# Mutating a minibinder against a Chloroflexota HEAT repeat protein

The target was a HEAT repeat domain-containing protein from Chloroflexota, possibly a single domain of it. The site was a mostly helical surface with adjoining loops.

Target sequence: MTDWQTLLDDLASGDEARAEAAAIRLTVLPLSALEPLLRSENVDVRWWALRALADFPTSEEVINRLVQALDDPSDEIRQCAALGLCHHPHLQAIAPLIGVLASADSMTAHLVRNALVAIGSPAVPALIELLQSGTPAARLEAVRALSEIGDPRAIPALMAVMQTDSALSTHWAKQGLDKLGLGMLYLKPG

Starting minibinder: MSDLEEFKERKDEYVSILEDLGNLEGVEVIEDVYDELVELYKNGDMEFDGVMQILKDVFENILSQ

Here is the predicted structure of the unmutated complex.
């Protein structure tokens, strides 16, 4: 009673001090004990479990749970998952993060972009593909991520952006090319 | 105040600050980006909070140059 049920009651209490104190106890549990909390119908319980999970050592299992949380119906959970993935950069998260970035959800997209930038150069091929095939919002996020990563493999794609009439995309593409030492080598049509 | 009226007021504020700083290239960038963001918003390609944040990001980026 005092162990598990008290923990659940505190996490679900709506009292930040009680919930935070209880959440510290989550950090010493095995991952298998967090699983039911990550699936709770209570958003606060899921949030605290996910927050604790982000402090676990990086592993395939931690990455998988963070990725699963990217599909949560709650904005707060999706944002917590994306932030957790910033602290656990891993190749396995690239495809799921690209999938979320393609959806044009603005707040989650910002955090997902940061998670892809934290992965770095391994994310570049997928970002180039998104830049070529995504929605206008997704293409912009891809340009921003590519420019921040600064990998030379993005140069042809960033140069192609500079040839469009988009002031928006060219703003970041120019900065990406400048970061790569190519700041004055491009021309805009028109 | 409508979303587009609020967005325009924010753009005008950024332009005014850049004009006071003598950054005419920055003004041109903000105006061109603003026009494109308005079209994306009207077309349903971006929501209001998104276009507001992107314009702010461009403005802050110009200031950091």
């Amino acid at each position: 009673m005092t162990d598990w049920q008290t923990l659940l009651d505190d996490l679900a209490s709506g009292d930040e001090a009680r919930a935070e104190a209880a959440a510290i106890r989550l950090t010493v549990l095995p991952l298998s004990a967090l699983e039911p909390l990550l699936r709770s119908e209570n958003v606060d319980v899921r949030w605290w479990a996910l927050r604790a999970l982000a402090d676990f050592p990086t592993s395939e299992e931690v990455i998988n749970r963070l990725v699963q949380a990217l599909d949560d119906p709650s904005d707060e959970i999706r944002q917590c998952a994306a932030l957790g993935l910033c602290h656990h950069p891993h190749l396995q998260a690239i495809a799921p993060l690209i999938g979320v970035l393609a959806s044009a959800d603005s707040m989650t997209a910002h955090l997902v972009r940061n998670a892809l930038v934290a992965i770095g150069s391994p994310a570049v091929p997928a970002l180039i593909e998104l830049l070529q095939s995504g929605t206008p919002a997704a293409r912009l996020e891809a340009v921003r991520a590519l420019s921040e990563i600064g990998d030379p493999r993005a140069i042809p794609a960033l140069m192609a952006v500079m040839q469009t009439d988009s002031a928006l995309s060219t703003h970041w593409a120019k900065q990406g090319l400048d970061k790569l030492g190519l700041g004055m080598l491009y021309l805009k049509p028109g | 105040m409508s979303d587009l009226e609020e967005f325009k007021e924010r753009k005008d504020e950024y332009v005014s600050i850049l004009e006071d700083l003598g950054n005419l290239e920055g003004v041109e960038v903000i105006e061109d980006v603003y026009d494109e963001l308005v079209e994306l918003y009207k077309n349903g390609d971006m929501e209001f909070d998104g276009v507001m944040q992107i314009l702010k990001d461009v403005f802050e980026n110009i200031l950091s140059q």

Nothing was measured at the bench; all structures and outcomes here were computed predictions.

The 65-residue binder initially laid helix 2 against target Ser166, Ala167 and Leu168, the following loop against Ser106, Pro136 and Ala137, and helix 3 against Leu140, Arg144, His171, Trp172 and Gln175. Throughout, residues numbered above 100 belong to the target and the rest to the binder. Each mutant was made from, and compared with, the baseline: the best design up to that point.

## E36D/D57L

In the E36D/D57L mutant, the predicted interaction with the target was greatly weakened. Binder Glu36 had hydrogen-bonded to target Ser166 and the backbone of Ala167 and Leu168, while Asp57 had formed a salt bridge with Arg144. No reliable pose emerged. Aspartate may have fallen short at 36, and leucine had no charge to offer Arg144, but the two effects could not be separated.

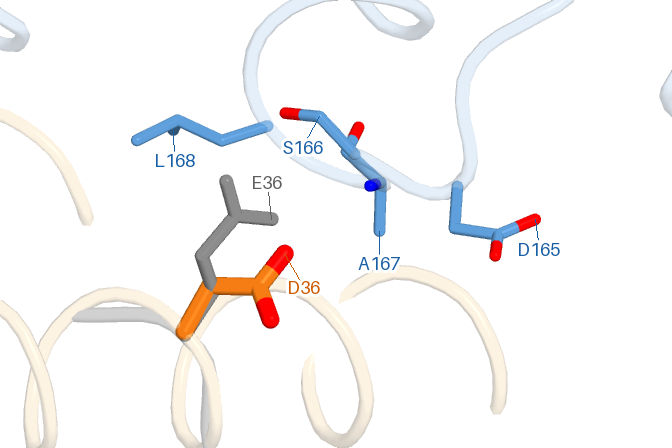
E36D overlaid on the baseline pose, with the old side chain in gray, the new one in orange and target Asp165, Ser166, Ala167 and Leu168 in blue. Throughout, dashed lines are the polar contacts of just the one model drawn; the text follows the consensus of the predictions, so the two can differ.

## V58N

With V58N, the binder was expected to bind far less tightly. Val58, on helix 3, had rested against target His171 and Trp172, and the mutant could not be placed with confidence. A polar amide, costly to strip of water, was probably a poor partner for those rings.

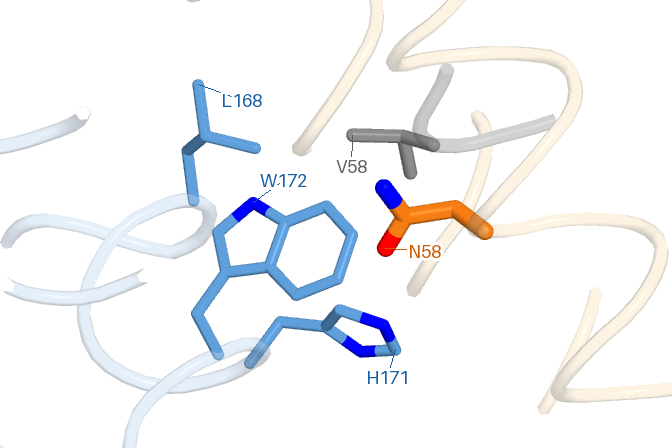
V58N beside target Leu168, His171 and Trp172.

## E36I/D57G

In silico, E36I/D57G sharply lowered affinity for the target. Isoleucine could not reproduce the side-chain hydrogen bonds of Glu36 around target Ser166, and glycine removed the charge facing Arg144. Glycine may also have loosened helix 3, though the uncertain pose left the cause open.

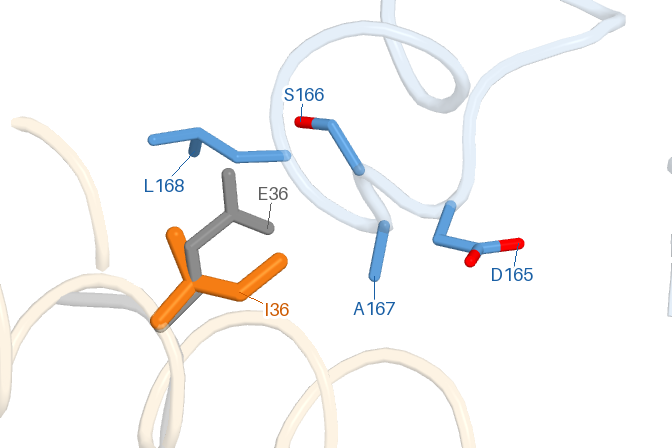
E36I overlaid on the baseline pose, near target Ser166, Ala167 and Leu168.

## D49E

The predicted outcome of D49E was no real change in binding. Asp49, on helix 3, had made no lasting contact. The longer glutamate only grazed target Ser106, and binder Glu47 picked up packing against Asp105. The position seemed peripheral enough to accept either acid, and the mutation was not kept.

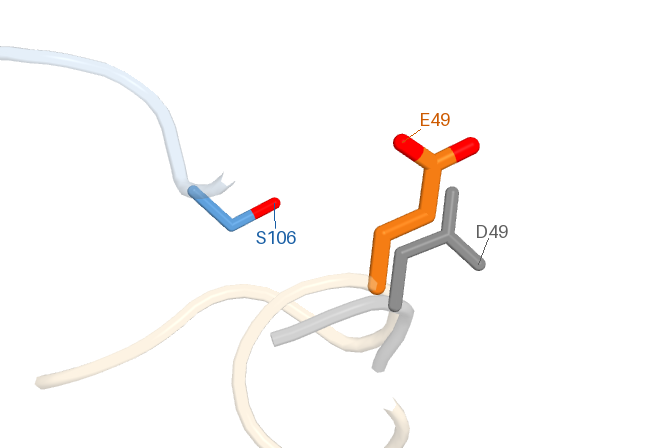
D49E near target Ser106.

## V33E/N61V

There was reason to expect that V33E/N61V made binding much weaker. Val33, on helix 2, had packed against target Ala167 and Leu168; Asn61, on helix 3, had hydrogen-bonded to His171 and Gln175. The mutant had no dependable pose. A charge on the nonpolar patch, the missing amide, or both could have been responsible.

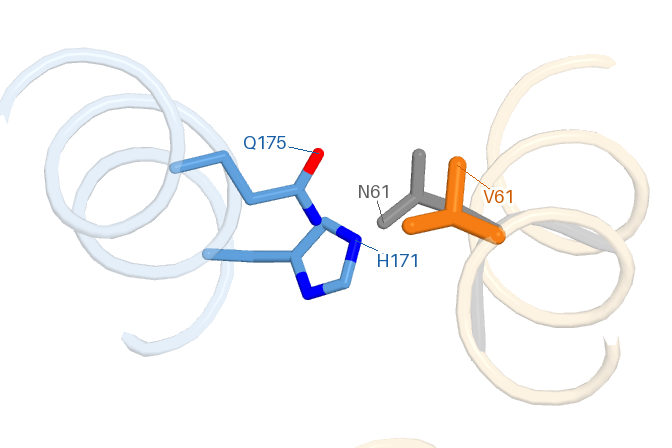
N61V overlaid on the baseline pose, facing target His171 and Gln175.

## D45L

D45L was best read as a major downgrade to modelled binding. Asp45, in the binder loop, had leaned on target Pro136. Leucine would normally suit a proline ring, so that contact did not explain the loss of a clear pose. The aspartate may have helped shape the loop.

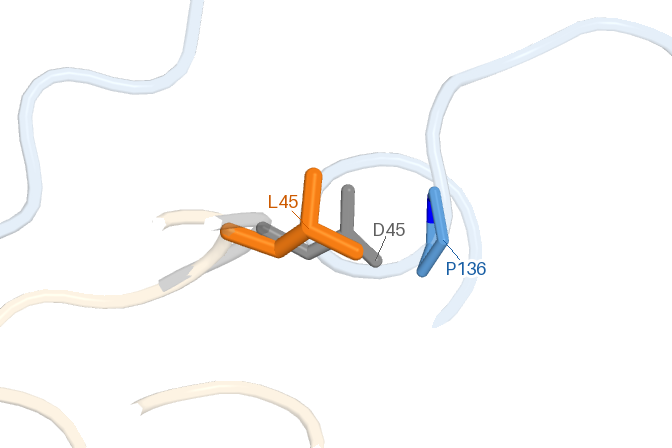
D45L next to target Pro136.

## E47D/N61S

In the E47D/N61S mutant, the computed interaction was preserved. Loop residue Glu47 had hydrogen-bonded to target Ser106 while lying near the like-charged Asp105; Asp47 held no stable contact here. Ser61 kept the hydrogen bonds to His171 and Gln175 and packed against Trp172, suggesting that a small hydroxyl could reach the amide's partners. The starting design remained the baseline.

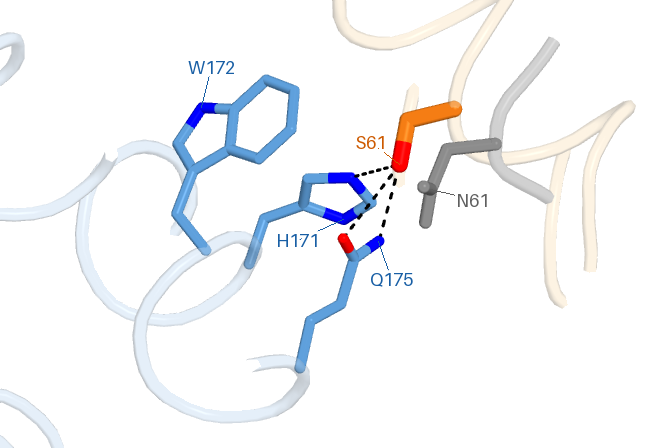
N61S with target His171, Trp172 and Gln175.

## L37R/M46G

With L37R/M46G, much looser binding was expected. Leu37, on helix 2, had covered target Leu168, and Met46, in the loop, had touched Ala137. One nonpolar side chain became charged and the other was removed. Either change might explain why no convincing complex was found.

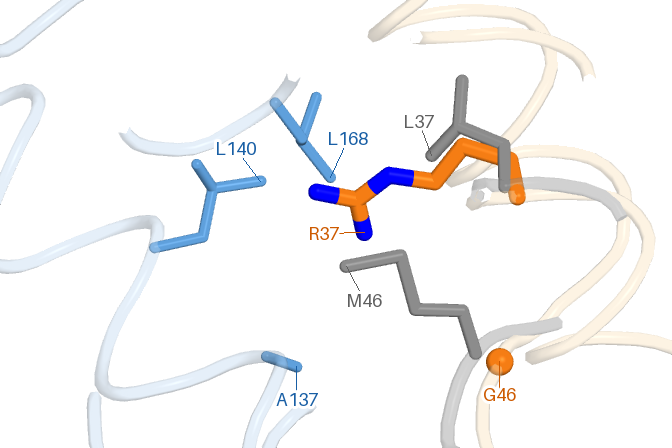
M46G and L37R overlaid on the baseline pose, near target Ala137, Leu140 and Leu168.

## E36Y/E47H

In silico, E36Y/E47H cut affinity steeply. Both glutamates had been hydrogen-bonding, Glu36 around target Ser166 and Glu47 at Ser106. Rigid rings probably could not match the geometry of those carboxylates, although the mutant's placement was too uncertain to show this.

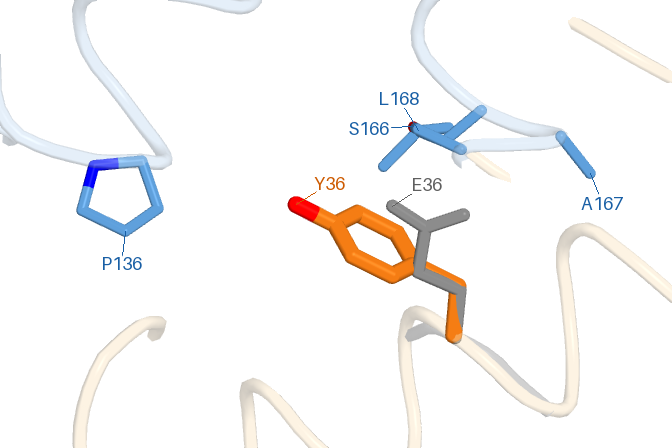
E36Y overlaid on the baseline pose, near target Pro136, Ser166, Ala167 and Leu168.

## E47R/N61V

The predicted outcome of E47R/N61V was a large loss of binding, with no trustworthy pose. Arginine might have complemented target Asp105, but it replaced the carboxylate bonded to Ser106. Valine could not hydrogen-bond to His171 or Gln175. Both mutants carrying N61V had fared badly, though neither isolated it.

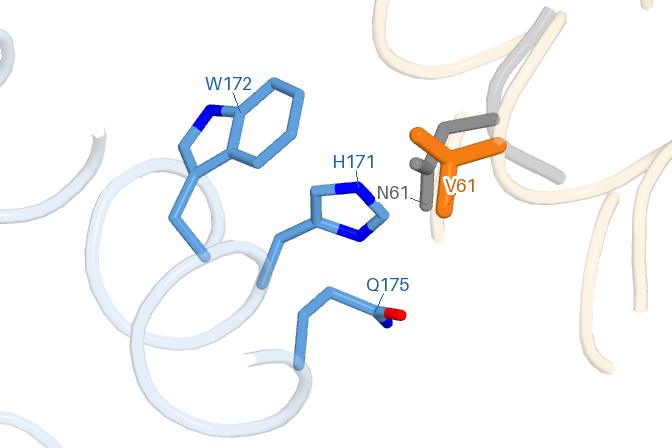
N61V beside target His171, Trp172 and Gln175.

## D57N

There was reason to expect that D57N made binding far weaker. Asparagine kept roughly the shape of Asp57 but lacked the charge for a salt bridge with target Arg144, and even this small change left the pose unresolved. The charge therefore seemed important, and its removal might have sufficed to undermine the earlier mutants with leucine or glycine here.

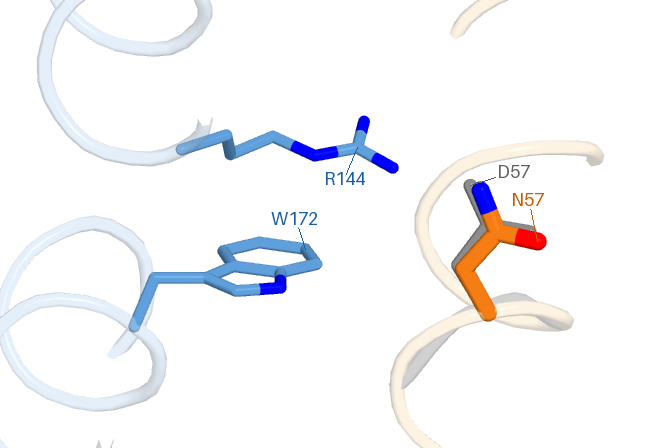
D57N overlaid on the baseline pose, near target Arg144 and Trp172.

## E47D

E47D amounted to an upgrade to predicted binding. Asp47 hydrogen-bonded to target Ser106 without the close approach to Asp105, and the backbone of binder Gly50 gained a hydrogen bond to Ser106. Packing of Ile54 against Leu140 and of Asn61 against His171 was lost.

The shorter acid plausibly eased repulsion while keeping the loop attached. Its neutral showing alongside N61S suggested that serine had offset the benefit. E47D was carried into the baseline.

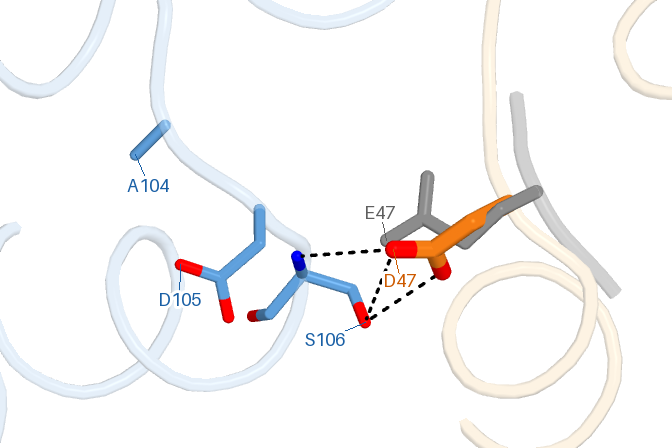
E47D beside target Ala104, Asp105 and Ser106.

## D32T/E36W

In the D32T/E36W mutant, the modelled interaction was severely weakened, and no clear pose remained. Asp32, on helix 2, had only brushed target Ala167, whereas Glu36 had been hydrogen-bonded along Ser166 to Leu168. The bulky tryptophan was thus the likelier cause, though it was not tested alone.

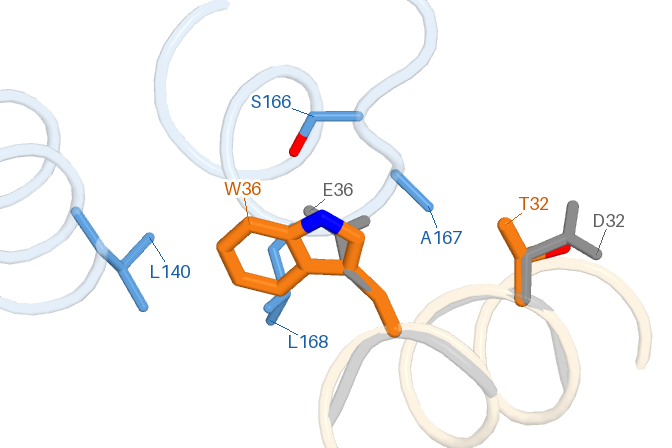
E36W and D32T overlaid on the baseline pose, near target Leu140, Ser166, Ala167 and Leu168.

## M46W/V58H

With M46W/V58H, the binder was expected to hold on much less tightly. Flexible Met46 had lain against target Ala137, and compact Val58 against His171 and Trp172. The new contacts could not be resolved. Tryptophan may have crowded the loop, while histidine, like asparagine before it, brought polarity to an apparently nonpolar position.

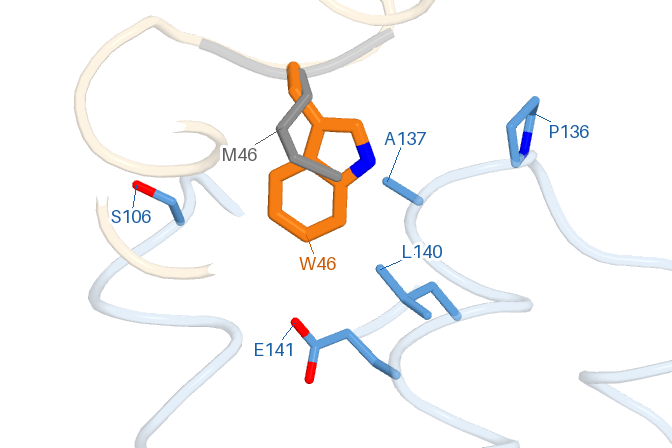
M46W overlaid on the baseline pose, near target Ser106, Pro136, Ala137, Leu140 and Glu141.

## L37H/N61L

In silico, L37H/N61L greatly reduced affinity, leaving the binder's position in doubt. Histidine put a polar ring where Leu37 had met target Leu168, and leucine removed the amide that had bonded to His171. Each plausibly mismatched its partner, in opposite directions.

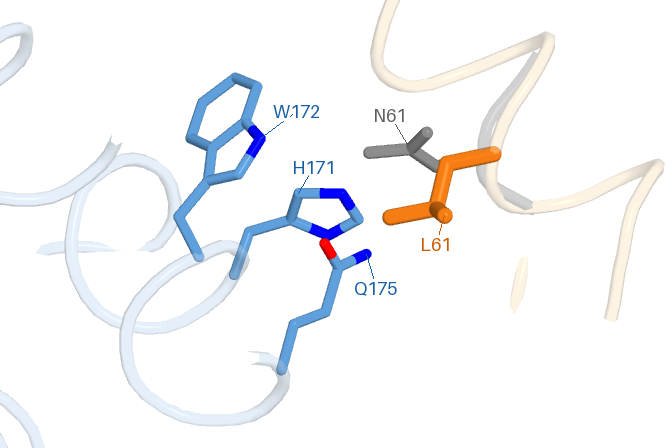
N61L overlaid on the baseline pose, facing target His171, Trp172 and Gln175.

## V33L/L40H

The computed outcome of V33L/L40H was a heavy loss of binding. On helix 2, Val33 had fitted against target Ala167 and Leu168, and Leu40 had lightly touched Pro136 and Leu168. Leucine may have been too large at 33, or histidine too polar at 40; there was no reliable pose to decide between them.

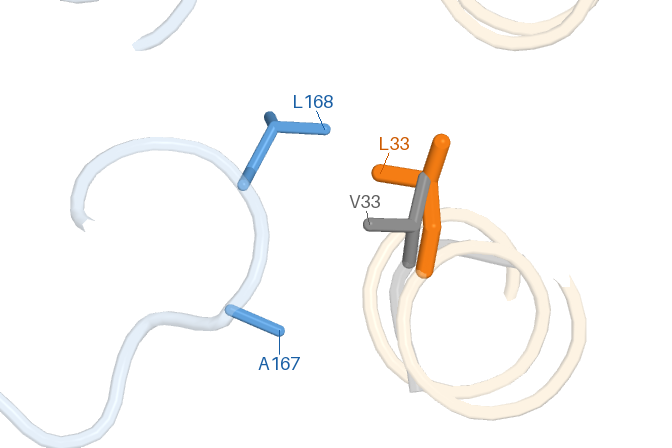
V33L against target Ala167 and Leu168.

## E28K/Q53M

There was reason to expect that E28K/Q53M made binding stronger. Neither original residue had made a lasting contact. Met53, on helix 3, now packed against target His110, a ring well suited to a flexible, sulfur-containing side chain. Lys28, on helix 2, stayed off the interface. The contacts pointed to Met53, but an effect of the charge reversal could not be excluded. Both mutations joined E47D in the baseline.

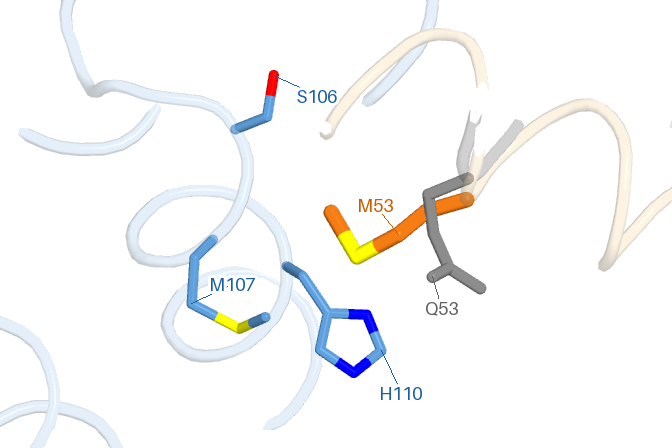
Q53M with target Ser106, Met107 and His110.

## L40M/I54N

L40M/I54N counted as an upgrade to modelled binding. Met40 packed against target Pro136, which leucine had only skimmed. On helix 3, Asn54 exchanged isoleucine's contact with Trp172 for a hydrogen bond to Arg144. Binder Asp57 gained packing against Arg144 and Gln65 bonded to Gln175, while Glu36 lost its packing against Leu168 and Asn61 its bond to Gln175.

Longer reach at 40 and another polar partner for the arginine could each have contributed. Both mutations were kept.

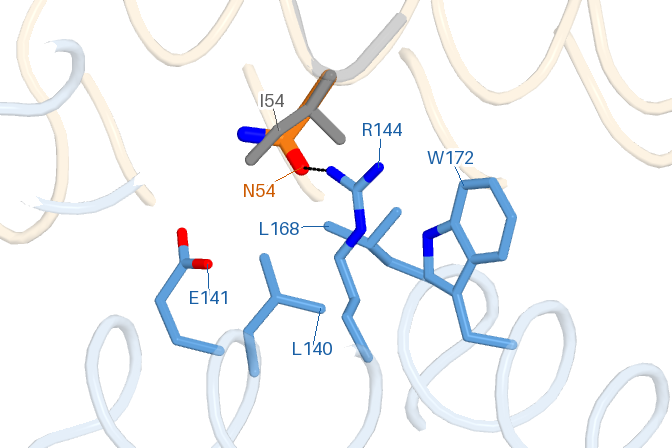
I54N among target Leu140, Glu141, Arg144, Leu168 and Trp172.

## The resulting design

The best design overall carried E28K/L40M/E47D/Q53M/I54N. It was predicted to bind far better than the starting design, with a confidently modelled interface.

Final sequence: MSDLEEFKERKDEYVSILEDLGNLEGVKVIEDVYDELVEMYKNGDMDFDGVMMNLKDVFENILSQ

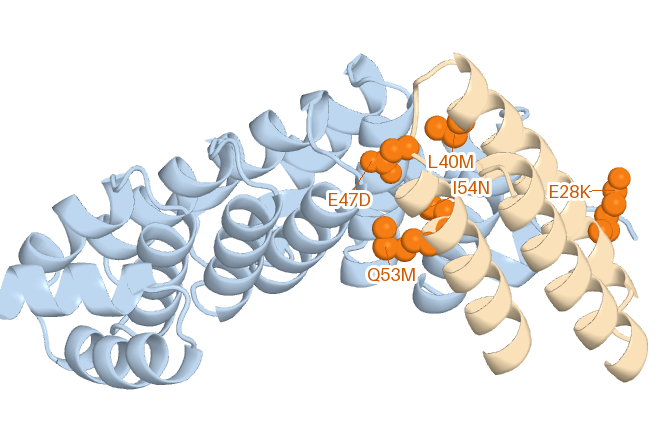
The whole final complex, with the target in pale blue, the binder in pale orange and the side chains that differ from the start as orange spheres.

## What this target wants from a binder

On helix 3, the predictions favored a negative charge at 57 for target Arg144 and a compact nonpolar residue at 58 for His171 and Trp172, each supported by a single mutation. Paired mutations suggested methionine at 53 against Ser106, Met107 and His110, an amide at 54 for Arg144, and a small hydrogen-bonding residue, preferably asparagine, at 61 for His171.

In the loop, the predictions favored aspartate at 45 beside target Pro136, and again at 47, where it reached Ser106 without crowding Asp105.

On helix 2, where all the evidence came from double mutants, they favored glutamate at 36 for target Ser166 and the neighbouring backbone, valine at 33 and leucine at 37 over the Ala167 and Leu168 patch, and methionine at 40 for Pro136.

The changes to avoid were neutralizing Asp57, making 58 polar and putting leucine at 45. Less certainly, the predictions also disfavored replacing Glu36 or Met46, adding charge or bulk at 33 or 37, and making 61 nonpolar.